Side-chain swaps in a minibinder against ribonuclease P protein

The target is the ribonuclease P protein component from Chloroflexota.

Target sequence: MKRKYRLSEKEQFQRVRREGRSWSNRLAVLCAQRNDLGHNRYGFAVSRRIGKAVVRNRVKRLLREAIRLRHDTIKPGWDLVFIARGPIRTATFQMVDDAVVELLQRASLLYKNEDTRTDTD

Starting binder, the first baseline: QEIEKLRSFFVDVLFSNFKQFAEQLAENGEDDPEFVKEALKLAKEFDEAKDDPEKMKEARKELVKFLEKYGFEFEIIQ

Co-folded model of the target and the binder:
């Protein structure tokens, strides 16, 4: 259904789902918003304050790879943006990967049934 | 063209979540203090504007200026 994105239209839309949310850890912020596309859209953002081009390119590569590794396990229907925080400039891949997983778990966006607690916790 | 789509996507998601974003940036104090201070100031503007369409319009412009000031590079993962 085609609609304008003004607030009144978003308020009508919210009868079906909640507006976007965000979660943070030391390395990154995840912003997530429900979409109606039946698939996910993924983005990441790295500001110039993170460092020189070589550092920023490394950070982009690490985030990209972490998301790709679990692409198939992320629940569909979401727009997701990962925003790098300052401490990520010196992080290893394992640290970045762990940070991405944590954010997705806290957002209840990982598509698996092995969680012993509900996502409402 | 793809850059414009990336920018629009990022701005829309961040705009919808900006108060939470700014508060979470401040949580541990490990980011650049000036960046965090400006984000919190902008979040206060969003909070003050939430019942006023004109103020919300201005707040979105300030978000765009904030992103430009800090040189955010955007990428969609395919």
């Amino acid at each position: 259904m085609k609609r304008k994105y003004r607030l009144s239209e978003k308020e009508q839309f919210q009868r079906v789902r909640r507006e976007g949310r965000s979660w943070s850890n030391r390395l990154a912020v995840l912003c997530a918003q429900r979409n109606d596309l039946g698939h996910n859209r993924y983005g990441f953002a790295v500001s110039r304050r993170i460092g020189k081009a070589v550092v920023r390119n490394r950070v982009k590569r690490l985030l990209r790879e972490a998301i790709r590794l679990r692409h198939d396990t992320i629940k569909p229907g979401w727009d997701l943006v990962f925003i790098a925080r300052g401490p990520i400039r010196t992080a290893t891949f394992q640290m970045v990967d762990d940070a991405v997983v944590e954010l997705l778990q806290r957002a209840s966006l990982l598509y698996k049934n092995e969680d012993t607690r509900t996502d409402t916790d | 063209q793809e850059i414009e789509k990336l920018r629009s996507f990022f701005v829309d998601v961040l705009f919808s979540n900006f108060k939470q974003f700014a508060e979470q940036l401040a949580e541990n104090g490990e980011d650049d203090p000036e960046f965090v201070k400006e984000a919190l100031k902008l979040a206060k503007e969003f909070d003050e504007a939430k019942d006023d369409p004109e103020k919300m319009k201005e707040a979105r412009k300030e978000l765009v200026k904030f992103l430009e000031k800090y040189g955010f590079e955007f990428e969609i993962i395919q």

All structures and binding outcomes here are computational estimates, and none has been measured.

1. Binder F9 rests on target R41, Y42, D79 and V81, and binder F10 on A45 and V81. What would you anticipate from F9->Y + F10->Y + L25->R, given that L25's backbone hydrogen-bonds to target R85? A predicted decline, so the baseline stays. Y9 keeps target R41 and D79, Y10 meets G43 and V81, and R25 sits near target R85. Charge repulsion and partly buried hydroxyls are plausible costs.

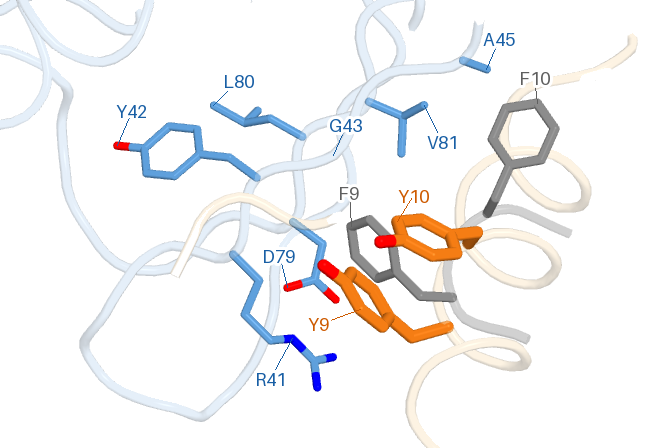
F9->Y + F10->Y near target R41, D79 and V81, with old side chains gray, new ones orange and target residues blue. Here and below, any dashes link polar atoms that lie close in one sampled model; the text counts only contacts that most of the models share.

2. Binder N17 hydrogen-bonds to the target's R21 backbone, F72 touches target A45 and S47, and E73 forms salt bridges with target R56 and K60. Is N17->F + F72->Q + E73->D stronger or weaker than the baseline? Far weaker, as modelled, and it is dropped. F17 loses the hydrogen bond, Q72 shifts to target R48, and D73 loses the K60 bridge and a backbone bond to target V46. Any of these could contribute.

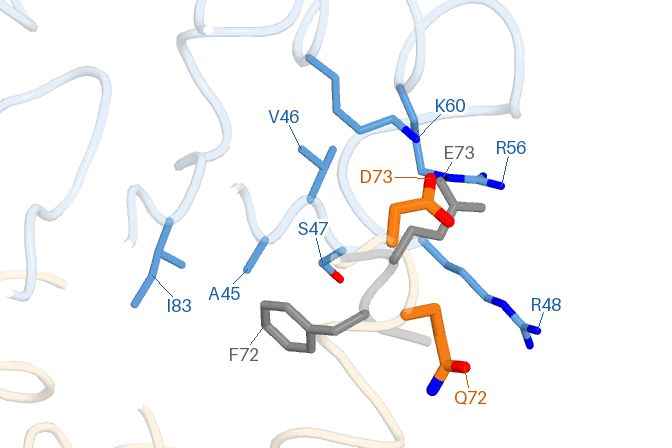
F72->Q + E73->D near target V46, R48, R56 and K60.

3. Binder L25 bonds to target R85, D31 pairs with target R49 and R85, and E73 with target R56 and K60. Does L25->Q + D31->E + E73->H damage binding? It does; predicted binding suffers and the baseline stands. Q25 only grazes the target, E31 keeps just the R49 bridge, and H73 just its backbone bond to target V46. Poorer charge pairing with this basic surface is the likely cause.

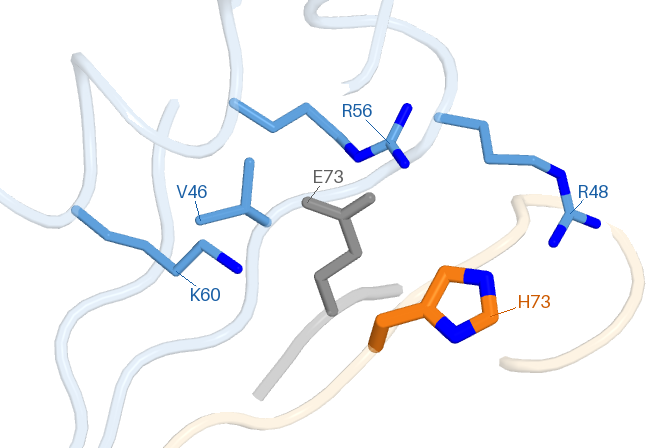
E73->H near target V46, R56 and K60.

4. Binder E73 and E75 pair with target R56, K60 and R64. If you tried E73->K + E75->R, what would you expect? A computed decline, and neither swap is kept. The salt bridges vanish, as do backbone bonds to target V46 and F44. With R75 now near target K60 and R64, repulsion probably loosens the binder's strand.

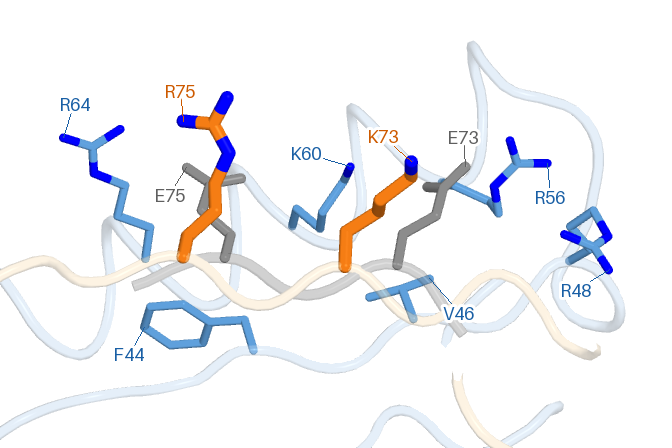
E73->K + E75->R near target R56, K60 and R64.

5. Binder I76 grazes target Y42 and G43, while I77 lies against target Y42, F44, R64 and I67. Is I76->Y + I77->M a stronger or weaker binder? Stronger, by prediction, and it becomes the baseline. Y76 reaches target R41, and M77 trades target R64 for R68 while keeping its backbone bond to Y42. The added ring or methionine's flexible reach may help; the candidate doesn't separate them.

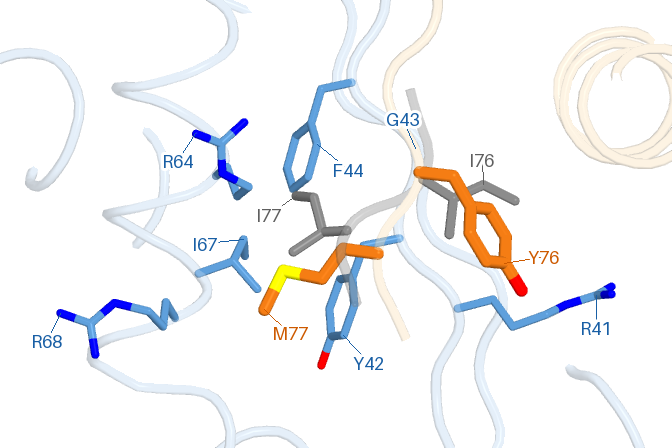
I76->Y + I77->M near target R41, Y42, I67 and R68.

6. Binder F9 touches target R41, Y42, D79 and V81, E30 pairs with target R26, and Y70 leans on target R49. Does F9->M + E30->L + Y70->H harm binding? It doesn't; predicted binding improves, and all three swaps carry forward. M9 keeps R41 and D79, L30 touches target R26 and P87 without the salt bridge, and H70 retains a backbone bond to target R48. These contacts don't explain the gain.

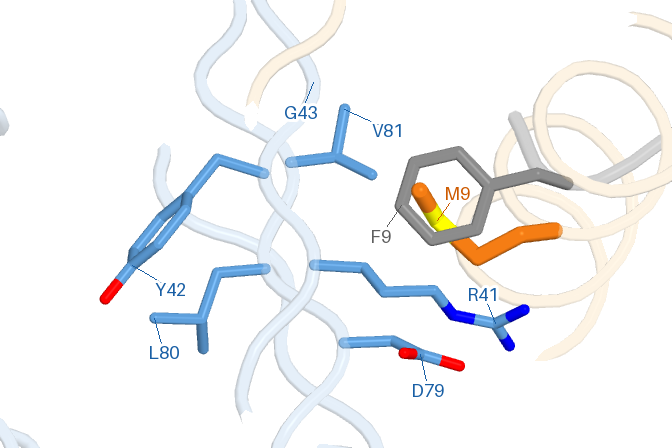
F9->M near target R41, D79 and V81.

7. Binder F10 now sits on target G43 and V81, and binder E48 has no lasting target contact. What should follow from F10->I + E48->A? A predicted improvement, giving a new baseline. I10 touches the same residues and A48 stays clear, while binder Q24 gains hydrogen bonds to target S24. Isoleucine may fit better, or alanine may steady its helix.

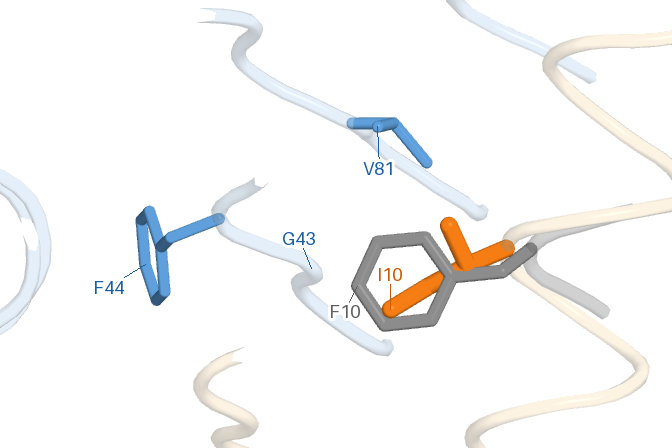
F10->I near target G43, F44 and V81.

8. Binder D31 forms a salt bridge with target R85, and K69's backbone bonds to target R48. Is D31->W + K69->D stronger or weaker than the baseline? Much weaker in the model, so it is set aside. W31 lies against target S47 and R49, and D69 has no stable partner. The ring probably cannot replace the lost charge pair, though either swap may be responsible.

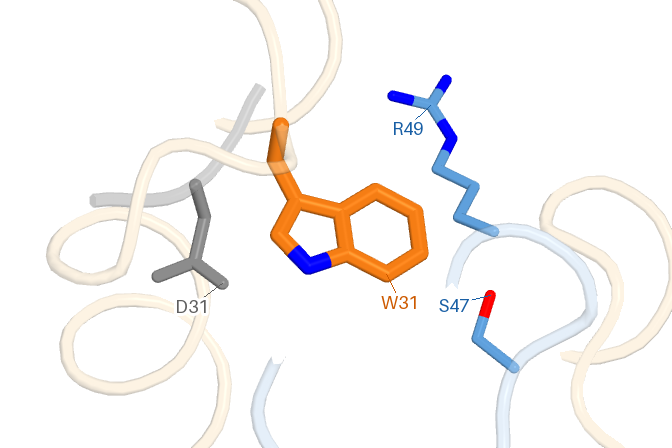
D31->W near target S47 and R49, with the old binder laid onto the new pose.

9. Binder Q24 hydrogen-bonds to target S22 and S24, whereas binder I3 and A43 lack lasting target contacts. Does I3->K + Q24->F + A43->G damage binding? It does; predicted binding suffers badly, and the baseline holds. F24 loses those bonds and moves to target V29, I83 and R85. Glycine may also destabilize the binder's second helix, so the ring cannot be singled out.

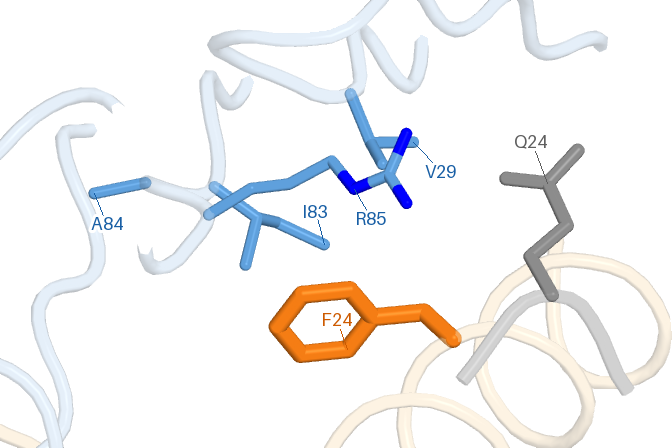
Q24->F near target V29, I83 and R85, with the old binder laid onto the new pose.

10. Binder L14 touches target I83, D31 pairs with target R85, and M77 lies on target Y42, R64, I67 and R68. What would you anticipate from L14->V + D31->R + M77->I? A steep predicted decline, so nothing carries forward. V14 loses I83, R31 merely brushes target R49, and I77 exchanges R68 for target F44. Reversing a charge among arginines is a likely cost, perhaps compounded by valine's shorter reach.

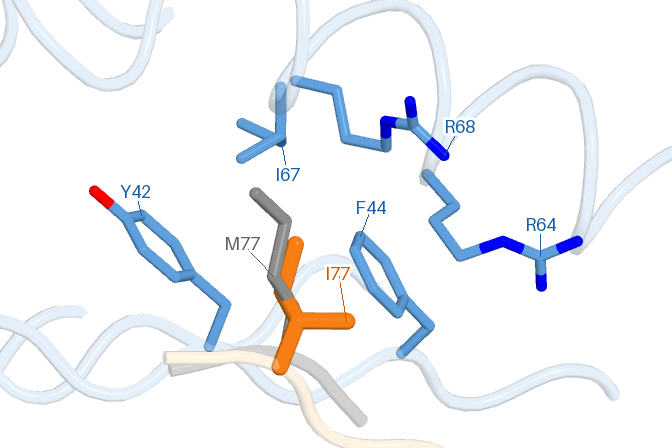
M77->I near target Y42, F44, I67 and R68.

11. Binder F21 covers target V29 and I83, and Q24 bonds to target S22 and S24. Is F21->I + Q24->F stronger or weaker? Neither; it is predicted about on par with the baseline, which stays. I21 touches target C31 and I83, while F24 spreads over target S22, W23, S24 and V29. The ring may fill space freed at binder position 21, offsetting its lost hydrogen bonds.

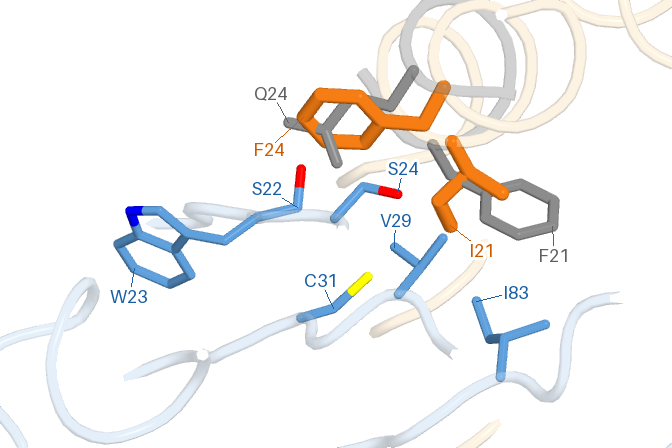
F21->I + Q24->F near target W23, V29, C31 and I83.

12. Binder V11 has no regular target partner, and F21 rests on target V29 and I83. Does V11->A + F21->I hurt binding? It does; computed binding falls, and the candidate is dropped. I21 again trades V29 for target C31. The previous candidate tolerated that, so alanine might weaken the binder's own packing, but the contacts don't settle it.

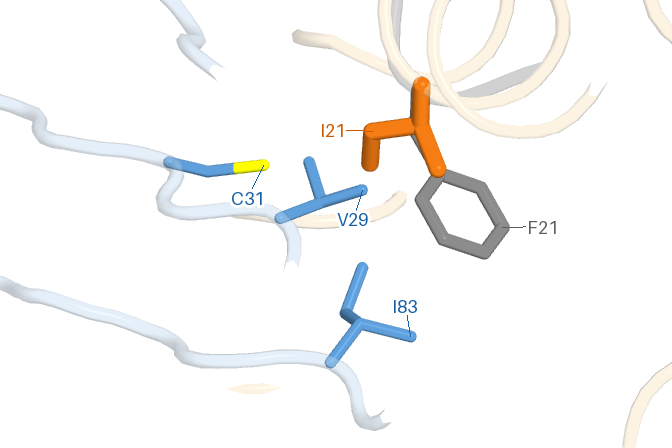
F21->I near target V29, C31 and I83.

13. Binder I10 touches target G43 and V81, V13 target C31 and V81, and F74 target A45. What would you expect of I10->F + V13->F + F74->A? A large modelled decline, leaving the baseline unchanged. F10 meets A45 and V81, F13 adds target A32, Q33 and D79, and A74 still touches A45. Binder S16 loses its bond to Q33. The rings may crowd the helix, while alanine may leave a cavity.

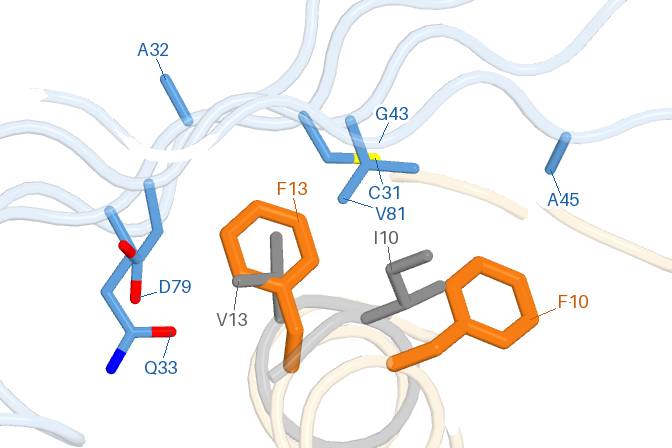
I10->F + V13->F near target C31, Q33, A45 and V81.

14. Binder F21 contacts target V29 and I83, and D32 forms a salt bridge with target R49. Is F21->I + D32->P stronger or weaker than the baseline? About level, by prediction, and it is not adopted. I21 meets target C31 and I83, and P32 rests against R49. This loop's salt bridge therefore seems replaceable.

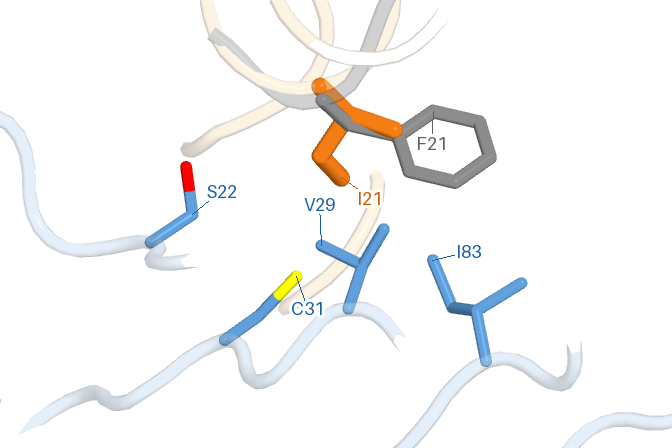
F21->I near target S22, V29, C31 and I83.

15. Binder Q24 bonds to target S22 and S24, while A59, in the binder's third helix, makes no lasting target contact. Does Q24->F + A59->L damage binding? It does; predicted binding drops sharply, and the baseline remains. F24 touches only target S24 and V29, without hydrogen bonds. The ring may fit poorly while binder F21 is present, or leucine may strain the fold.

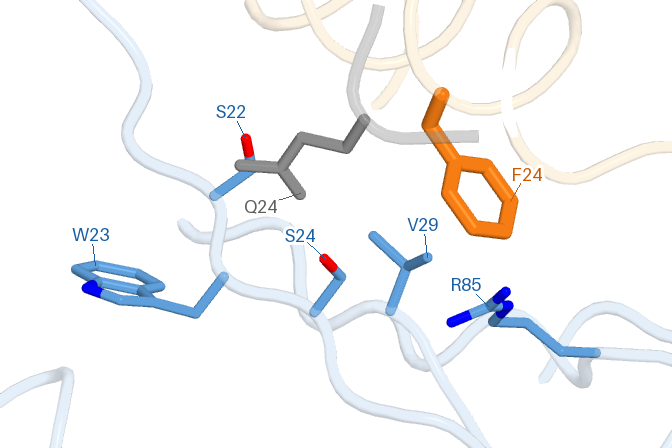
Q24->F near target S22, S24 and V29.

16. Binder Q24 bonds to target S22 and S24, H70 bonds to target R48 and R49, and M77 contacts target Y42, R64, I67 and R68. What would you anticipate from Q24->L + H70->F + M77->E? A large predicted decline, so it is discarded. L24 and F70 lose those hydrogen bonds, and E77 loses I67 and R68. Removing polar links while putting charge on a partly hydrophobic patch probably accounts for it.

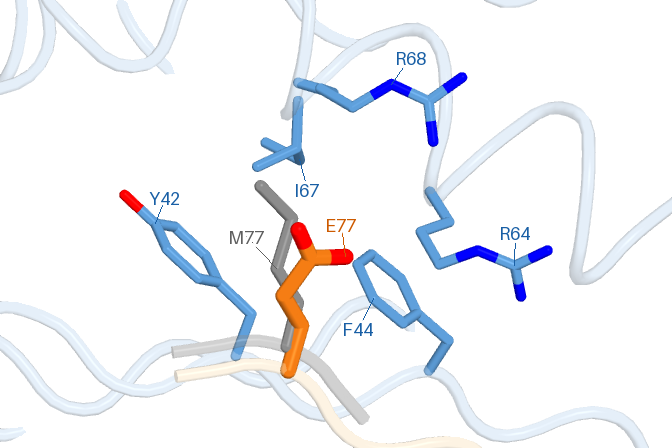
M77->E near target Y42, R64, I67 and R68.

The best design overall is candidate 7, carrying F9->M + F10->I + E30->L + E48->A + Y70->H + I76->Y + I77->M. It is predicted to bind far better than the start, with a confidently modelled interface.

Final binder: QEIEKLRSMIVDVLFSNFKQFAEQLAENGLDDPEFVKEALKLAKEFDAAKDDPEKMKEARKELVKFLEKHGFEFEYMQ

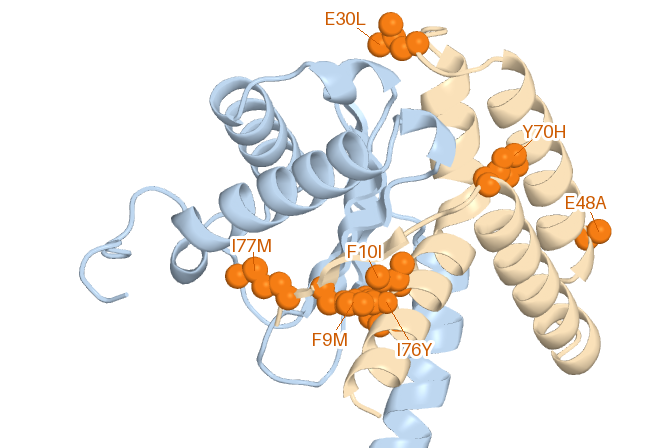
The final complex, with the target pale blue, the binder pale orange and side chains that differ from the start as orange spheres.

The predictions favor a binder strand whose positions 73, 75 and 77 make backbone bonds to target V46, F44 and Y42. Glutamates at 73 and 75 complement target R56, K60 and R64, and hydrophobic M77 reaches target I67 and R68. In the binder's loop, aspartate at 31 suits target R85.

Along the binder's first helix, they favor moderately sized hydrophobic side chains at 9, 10, 13 and 14, facing the surface around target V81 and I83. Binder F21 covers target V29, and polar N17, Q20 and Q24 hydrogen-bond to the target strand from R21 to S24. A ring at binder position 24 is tolerated only alongside the smaller I21.

The predictions argue against positive charge at binder positions 25, 31, 73 and 75, added aromatic bulk at 10 and 13, and an acid at 77. Because every candidate combines swaps, these preferences for single positions remain inferences.